# Nanobody interface on the Spo0A C-terminal domain

The target is the C-terminal domain of the sporulation initiation factor Spo0A, from Eubacteriales.

Target sequence: MDAEKYIVTKAMLQLGFTPGYNGFFFLRDAVLTTLRDPETLTLITKLIYAPLAKAYGTTAENIEKSIRKAASAVWNRNGGSEKTIAVLNSEYKYSDARPENRELISLICRFVEQAGETFDTDIRSRV

Starting nanobody, numbered sequentially along the chain: QVQLQESGGGLVQPGGSLRLSCAASGRTYIFDLNGWFRQAPGKGREFVASISDDGDYIDYTDSVKGRFTISRDNAKNTMYLQMNNLKPEDTATYYCARIRIRFRRGTFREAYHWGQGTQVTVSS

Predicted complex (target, then binder):
Amino acid sequence: MDAEKYIVTKAMLQLGFTPGYNGFFFLRDAVLTTLRDPETLTLITKLIYAPLAKAYGTTAENIEKSIRKAASAVWNRNGGSEKTIAVLNSEYKYSDARPENRELISLICRFVEQAGETFDTDIRSRV
Amino acid sequence: QVQLQESGGGLVQPGGSLRLSCAASGRTYIFDLNGWFRQAPGKGREFVASISDDGDYIDYTDSVKGRFTISRDNAKNTMYLQMNNLKPEDTATYYCARIRIRFRRGTFREAYHWGQGTQVTVSS
């Protein structure tokens, strides 16, 4: 596993995603694509879903649905919880509506890029 | 602010062994890596090895594979470099560093905090 995949995997596990869903690996690769070139997220179907569909031997629709399913599992397990996804002084709570895939990918990218600066244990302890 | 302090350098004969330590204090970023770099006289700093905080990711430069082992003691917040079968070309100042992975196209390891260095000299 290269360093980039290792880091994104660790970030996703910390956010409550599990590799028991195929959408975990699709989301990981979508996040990596976006970290390398943020403009890809502006054309998510063409620049993210379609290339992943080709690489995995599936359809862009299945990529999109699988990511949604993985995210829904996270929000269902943690809905009604005080737990938060703290990103850049912005807190995203599991009690909020599940973000759409584009917003979710953006959230994880920001978490990866800024976690050491944003998620000091002092912030977490003030709930 | 991260503070890094190396120790364990010295003079050793070819074929000998040394163990370097890097004690860390201060805030750490959970997705950064810990690494060793070295600088021989008249040359730039070069990557030697890196390890994640949890130990699950480890990487080495080709010239030290099989001779050097990086490890970490999380209870002491200390990183180690075990250097076996040392050669004269391993002579350098060794630095520990905190490494940020940049994801931009063509982006690599960015060492953004450095220790003061410890000298390793391999000589008859």

Every structure, contact and outcome on this page is computed; none has been measured at the bench.

## The tip of CDR1

Step 1 makes a single swap in CDR1, Ile30 to Met. In the starting design, Ile30 rests against target Ala115. Predicted affinity rises, and the Met30 design becomes the parent. Met30 now reaches target Gln14 instead, while the salt bridge between binder Asp56 and target Lys10 disappears. Methionine's longer, flexible side chain probably suits this spot better than the branched isoleucine.

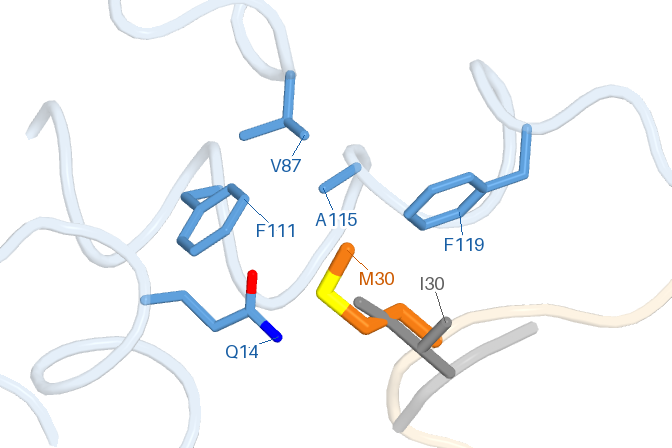
Ile30 to Met, with the old side chain in gray, the new one in orange and target residues Gln14, Val87, Phe111, Ala115 and Phe119 in blue. The close-ups each come from a single predicted structure, whose polar contacts are dashed; a bond that most other predictions lack is treated as absent in the text.

Step 2 stays in CDR1 with three swaps: Gly26 to His, Tyr29 to Lys and Phe31 to Val. In the parent, Gly26 only grazes target Thr121 and Tyr29 lies against Gly116. Phe31 is buried among target Ile7, Lys10, Ala11, Phe111, Val112 and Ala115. Predicted affinity falls steeply, so the parent stays. The binder shifts on the target: Lys29 lies against Asn89, Val31 keeps Ile7 and Ala115 but otherwise finds only Leu88, and Met30 loses Gln14. Valine is probably too small to replace the phenylalanine, though the three swaps cannot be separated.

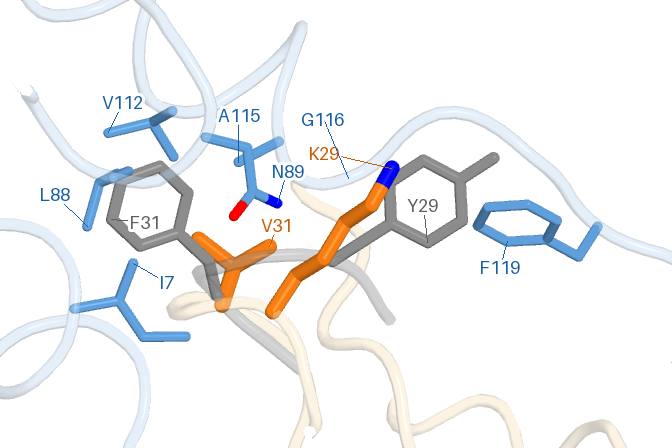
Phe31 to Val and Tyr29 to Lys, with target residues Ile7, Leu88, Asn89, Val112, Ala115, Gly116 and Phe119.

## CDR3 and the target's C-terminal tail

Step 3 turns to CDR3: Arg100 to His, Ile101 to Leu and Arg105 to Gly. Arg100 has no lasting contact in the parent, Ile101 sits on target Ala3 and Ile7, and Arg105 shares a backbone-to-backbone hydrogen bond with target Arg36. Predicted affinity increases, and this triple becomes the parent. His100 now meets Phe119, Leu101 touches Tyr6 and Ile7, and Gly105 lets go of Arg36. The binder also shifts, giving Arg27 a salt bridge with Asp122 and Tyr29 a hydrogen bond to the same residue. The aromatic ring of His100 against Phe119 may be part of the gain, but the swaps share the credit.

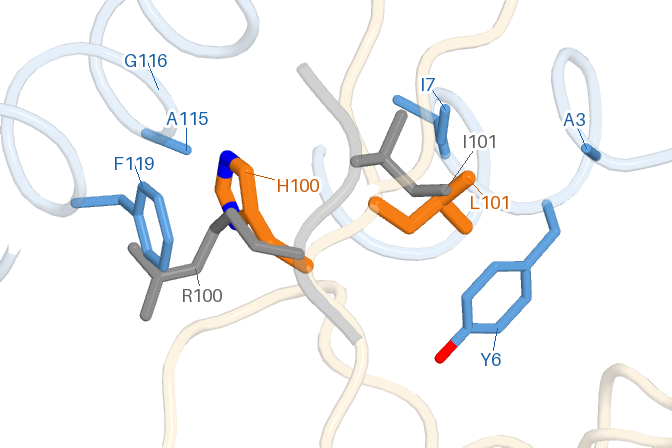
Ile101 to Leu and Arg100 to His, with target residues Ala3, Tyr6, Ile7, Ala115, Gly116 and Phe119.

Step 4 combines Tyr29 to Arg in CDR1 with Asp54 to Ser and Asp56 to Ile in CDR2. Tyr29 now lies against target Thr118, Phe119, Asp122 and Ile123, with its hydrogen bond to Asp122. Asp54 hydrogen-bonds to Tyr6 and forms a salt bridge with Lys10, while Asp56 makes only marginal contact with Met1 and Tyr6. The predicted effect is strongly negative, and the parent is kept. Arg29 holds on to Phe119 alone, Ser54 keeps the Tyr6 hydrogen bond but not the salt bridge, and Ile56 touches nothing lasting. Arg27 also loses Asp122. Losing the negative charge of Asp54 opposite Lys10 is a plausible part of the cost.

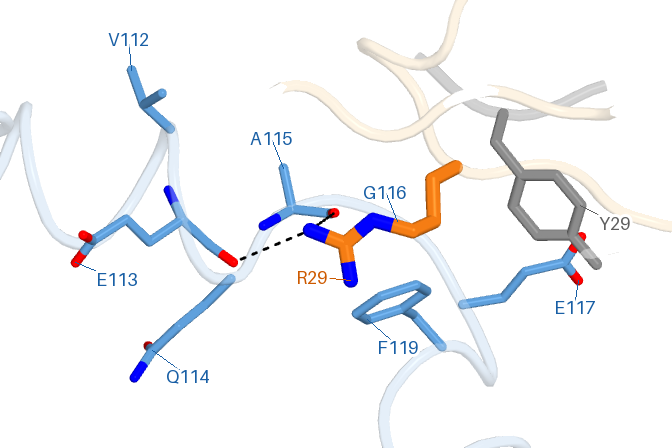
Tyr29 to Arg, with target residues Val112, Glu113, Gln114, Ala115, Gly116, Glu117 and Phe119.

Step 5 edits the later part of CDR3: Arg104 to Ser, Glu110 to Arg and Ala111 to Ser. Only Glu110 has a firm contact in the parent, a salt bridge with target Arg124. Predicted affinity rises, and these three swaps join the parent. Ser104 comes just within reach of Glu117, Arg110 just within reach of Ala3, and Ser111 stays clear of the target. With a shift in position, Ser25 lies against Arg124, Gly26 gains a backbone-to-backbone hydrogen bond with Ile123, and Arg27 trades its Asp122 salt bridge for packing against Phe119. Tyr29 lets go of Asp122. These contacts do not clearly explain the gain.

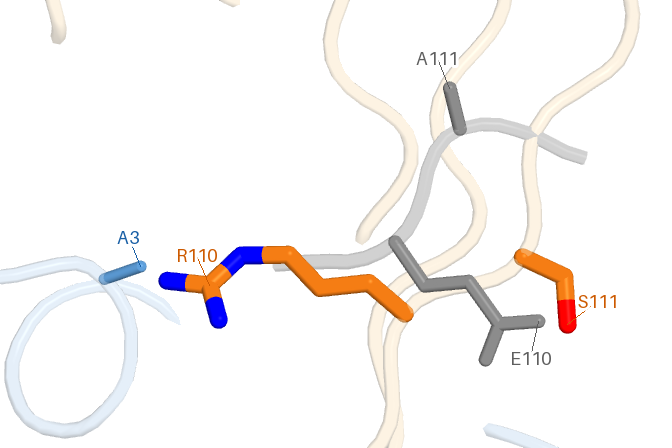
Glu110 to Arg and Ala111 to Ser, with target residue Ala3.

## The centre of CDR1 and the loop edges

Step 6 swaps Phe31 to Arg, Leu33 to Tyr and Arg110 to Ser. In the parent, Phe31 is enclosed by target Ile7, Lys10, Ala11, Val112, Ala115 and Gly116. Leu33 sits on Tyr6, and Arg110 is only at the fringe of Ala3. Predicted affinity drops sharply; the parent is unchanged. The model now places the binder differently: Arg31 has little more than a glancing contact with Tyr6, Tyr33 touches Ala3 and Tyr6, and Ser110 touches nothing. A charged arginine is probably a poor substitute in a largely nonpolar pocket that also contains Lys10.

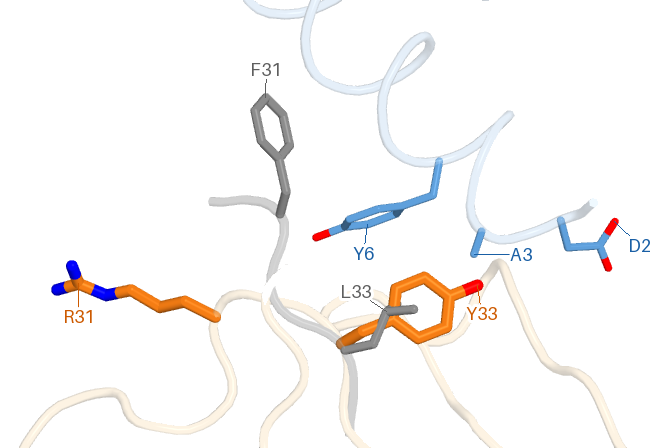
Phe31 to Arg and Leu33 to Tyr, with target residues Asp2, Ala3 and Tyr6.

Step 7 is one swap in CDR3, Thr107 to Val. Thr107 has no lasting contact with the target. Predicted affinity stays about level, so the parent remains. Val107 is equally remote from the target, which likely explains why the change matters so little.

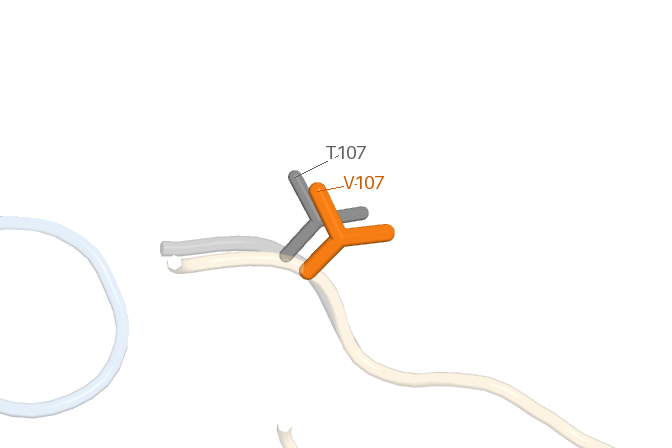
Thr107 to Val, with no target residue close enough to be drawn.

Step 8 repeats Thr107 to Val and adds Asn34 to Asp in CDR1 and Gly55 to Ser in CDR2. None of the three original residues touches the target in the parent. The predicted effect is close to neutral, and the parent stays. The new residues make no direct contact either. Elsewhere, Asp53 gains a salt bridge with Lys10 and His100 meets Phe119, while Ser25, Gly26 and Arg27 lose their contacts with Arg124, Ile123 and Phe119. Those gains and losses may roughly cancel.

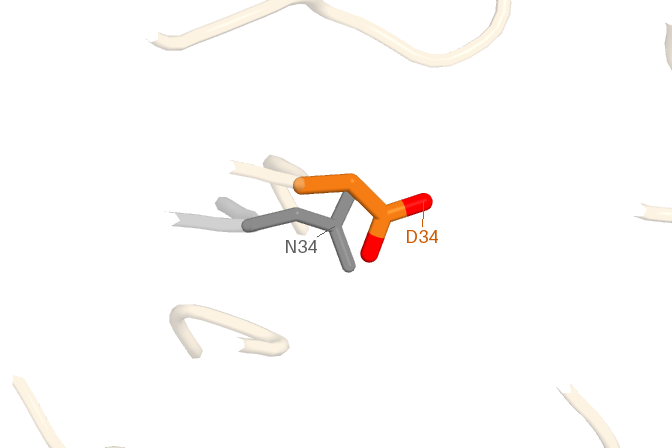
Asn34 to Asp, with no target residue close enough to be drawn.

Step 9 tests Leu33 to Tyr alone. Leu33 rests on target Tyr6 in the parent. Predicted affinity decreases, and the parent keeps its leucine. Tyr33 moves its contact to Ala3, and Leu101 picks up Ala3 and Glu4. In exchange, Gly26 loses its bond with Ile123, Thr28 loses its side-chain hydrogen bond to the backbone of Thr121, and Phe103 loses Glu4. The larger, more polar tyrosine probably fits less comfortably here than leucine.

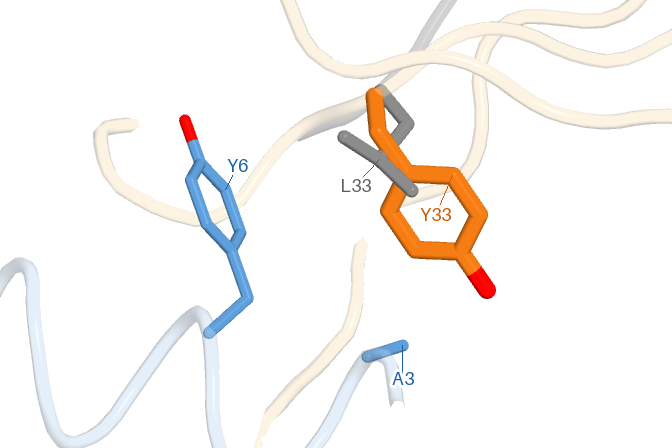
Leu33 to Tyr, with target residues Ala3 and Tyr6.

Step 10 changes three neighbours in CDR1: Tyr29 to Phe, Met30 to Ser and Phe31 to Ile. Tyr29 lies along target Glu117, Thr118 and Phe119. Met30 contacts Lys10, Gln14, Phe111 and Ala115, and its backbone hydrogen-bonds to Lys10. Phe31 fills its pocket around Ile7 and Val112. Predicted affinity falls heavily, leaving the parent in place. Phe29 and Ser30 lose all lasting contact, and Ile31 only brushes Tyr6 and Gln14. Serine and isoleucine probably offer too little nonpolar surface to replace methionine and phenylalanine, though the share of each swap is unknown.

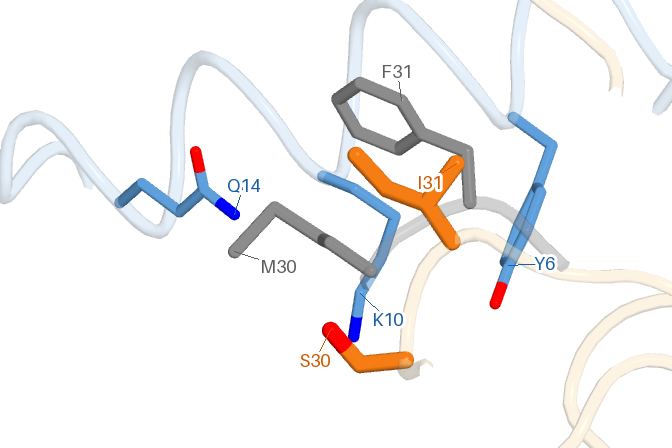
Phe31 to Ile and Met30 to Ser, with target residues Tyr6, Lys10 and Gln14.

Step 11 swaps Gly55 to Ser and Asp56 to Gly in CDR2, along with Thr107 to Val in CDR3. All three positions are free of target contact in the parent. Predicted affinity barely moves, and the parent carries on. The replacements are just as detached; the one new contact is Leu101 with Tyr6. Positions this far from the target probably have little direct say in binding.

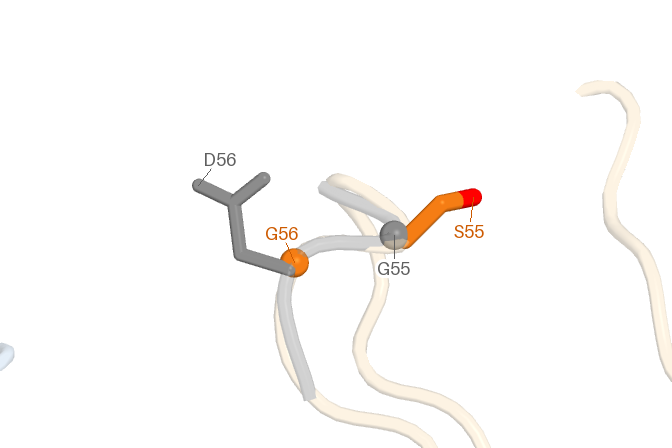
Asp56 to Gly and Gly55 to Ser, with no target residue close enough to be drawn.

## Where the three loops meet the target

Step 12 puts one swap in each loop: Arg27 to Ile, Ser52 to Tyr and Phe108 to Tyr. In the parent, Arg27 lies on target Phe119, Ser52 on Tyr6, and Phe108 on Ala3, Glu4 and Ile7. The predicted effect is strongly negative, so the parent stands. Ile27 loses Phe119, Tyr52 still touches Tyr6, and Tyr108 keeps Glu4 and Ile7 but not Ala3. The binder shifts, and Gly26 and Thr28 lose backbone hydrogen bonds. The extra polarity of Tyr108 beside nonpolar residues may contribute, but no single swap can be blamed.

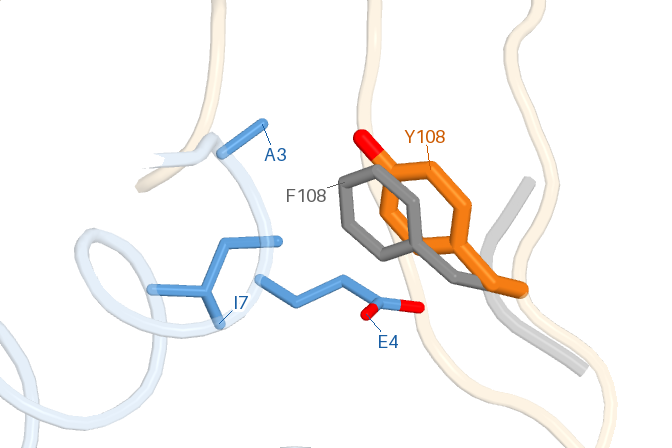
Phe108 to Tyr, with target residues Ala3, Glu4 and Ile7.

Step 13 swaps Gly26 to Arg, Thr28 to Ala and Phe31 to Trp. Gly26 and Thr28 hold the target's tail through hydrogen bonds at Asp120, Thr121 and Ile123, while Phe31 occupies its usual pocket. Predicted affinity is essentially unchanged, and the parent remains. Arg26 and Ala28 lose those tail contacts. Trp31 keeps Ile7, Lys10, Ala11, Val112 and Ala115, adds Tyr6, and its backbone hydrogen-bonds to Tyr6. Another large aromatic side chain probably preserves the central packing, which may offset the losses at the tail.

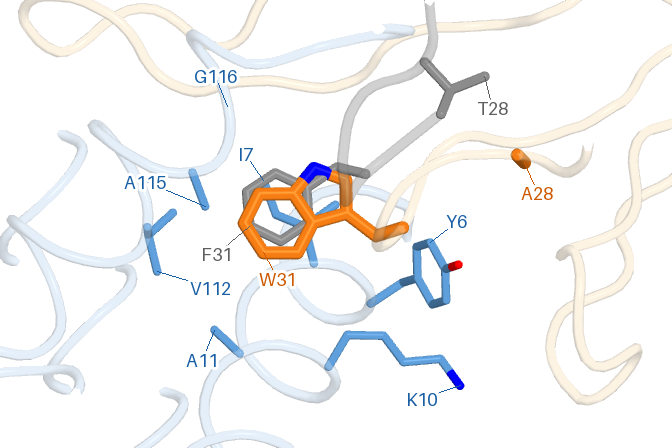
Phe31 to Trp and Thr28 to Ala, with target residues Tyr6, Ile7, Lys10, Ala11, Val112, Ala115 and Gly116.

Step 14 combines Tyr29 to Asp, Asp54 to Thr and Tyr57 to Pro. Tyr29 touches target Glu117, Thr118 and Phe119; Asp54 is only marginally near Lys10; Tyr57 covers Met1, Asp2, Ala3 and Tyr6. Predicted affinity holds roughly steady, with no change of parent. Asp29 keeps Phe119, Thr54 stays at the margin of Lys10, and Pro57 keeps Met1 and Tyr6. The pose shifts, and Arg27 regains a salt bridge with Asp122, though it also comes near the like-charged Arg126. That salt bridge may help compensate for the lost packing.

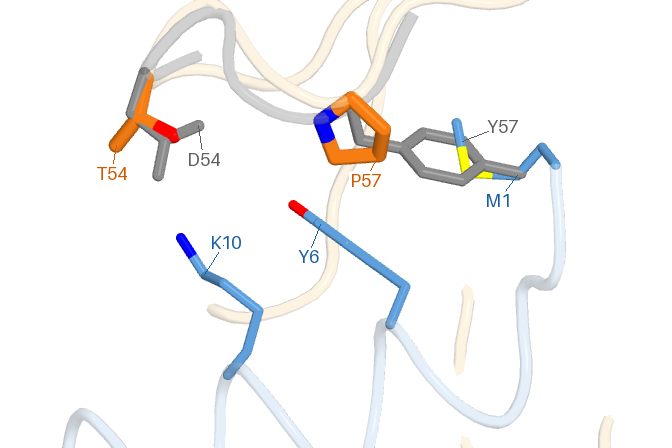
Tyr57 to Pro and Asp54 to Thr, with target residues Met1, Tyr6 and Lys10.

Step 15 brings Gly26 to Ile, Tyr57 to Val and Phe108 to His. Gly26 bonds to Ile123 through its backbone, Tyr57 spans target Met1 to Ala3 plus Tyr6, and Phe108 sits on Ala3, Glu4 and Ile7. Predicted affinity plunges, and the parent is retained. Ile26 has no lasting contact, Val57 keeps only Tyr6, and His108 keeps only Glu4, now with a hydrogen bond. The more polar histidine is probably a weak replacement for phenylalanine beside Ala3 and Ile7, but the other swaps may matter as much.

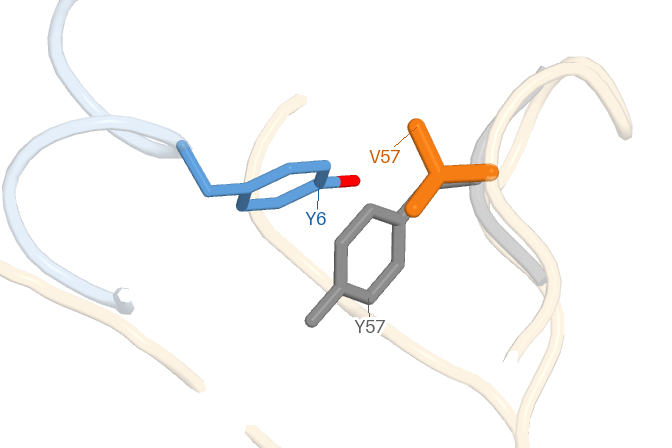
Tyr57 to Val, with target residue Tyr6.

Step 16 isolates Asp56 to Gly in CDR2. Asp56 has no lasting target contact in the parent. There is no meaningful change in predicted affinity, and the parent keeps Asp56. Gly56 is also out of contact, so the side chain at this position is probably dispensable in this pose.

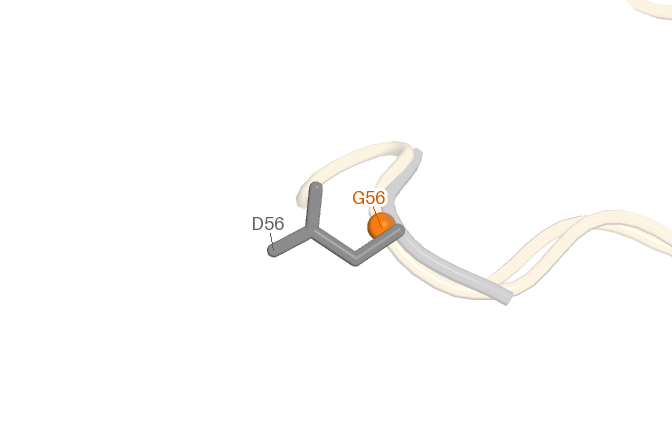
Asp56 to Gly, with no target residue close enough to be drawn.

Step 17 edits CDR3 with Arg102 to Lys, Phe103 to Met and Gly106 to Asn. Arg102 touches target Gly116 and forms a salt bridge with Glu117. Phe103 spreads over Glu4, Ile7, Leu32, Leu35 and Arg36, and Gly106 skims Leu35 and Arg36. Predicted affinity declines, and the parent is not replaced. Lys102 keeps the salt bridge, but Met103 retains only Leu35, and Asn106 turns to Pro38. His100 also loses its side-chain hydrogen bond to the backbone of Gly116. Losing the broad aromatic surface of Phe103 is a likely contributor, since the charge at 102 is preserved.

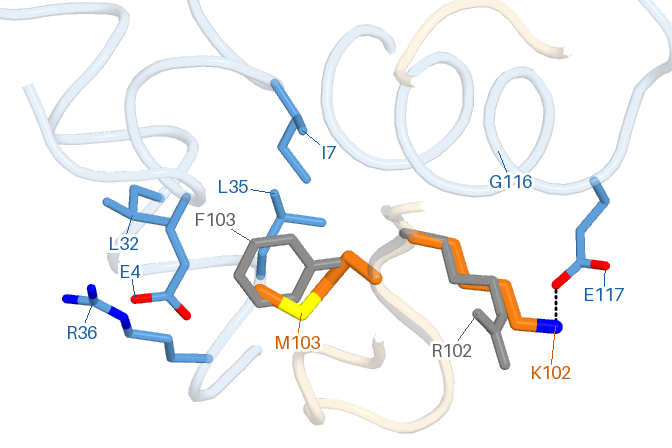
Phe103 to Met and Arg102 to Lys, with target residues Glu4, Ile7, Leu32, Leu35, Arg36, Gly116 and Glu117.

## The best design

The best design is the parent left by step 5. It combines Met30 with His100, Leu101, Gly105, Ser104, Arg110 and Ser111, and its predicted affinity is far above that of the starting nanobody.

Final nanobody: QVQLQESGGGLVQPGGSLRLSCAASGRTYMFDLNGWFRQAPGKGREFVASISDDGDYIDYTDSVKGRFTISRDNAKNTMYLQMNNLKPEDTATYYCARIHLRFSGGTFRRSYHWGQGTQVTVSS

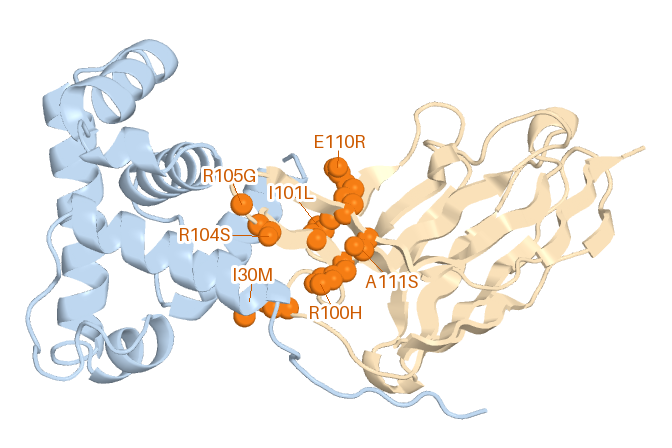
The whole final complex, with the target in pale blue, the binder in pale orange and the side chains that differ from the start as orange spheres.

## What this target wants from a binder

The predictions favor a large aromatic side chain at position 31, set among target Ile7, Lys10, Ala11, Val112 and Ala115. Trp is tolerated there in a combined swap, while Val, Ile and Arg appear only in combinations that fall sharply. Next to it, Met30 is favored over Ile, and Leu33 over Tyr; both comparisons are supported by single swaps.

In CDR3, the safest choice is to keep Phe103 over Leu32 and Leu35, and Phe108 over Ala3 and Ile7. Every replacement tried at these positions lowers predicted affinity, but always alongside other swaps. A positive charge at 102 suits target Glu117, though keeping it does not rescue step 17. The sets containing His100, Leu101 and Gly105, and Ser104, Arg110 and Ser111, are favored as groups, with individual credit unresolved.

At the edges, the picture is looser. Position 29 accepts Asp in one neutral combination, while Lys, Arg and Phe occur only in poor ones. Tyr57 can give way to Pro in that same neutral combination, but Val appears in a poor one. The tail contacts of Gly26 and Thr28 can be lost without a net penalty when Trp31 is present. Positions 56 and 107 tolerate the single swaps tried, and 34 and 55 tolerate theirs in combination, so they offer room for change but little sign of predicted gain. The main things to avoid are small or charged side chains in the Phe31 pocket and the loss of broad nonpolar contact from CDR3.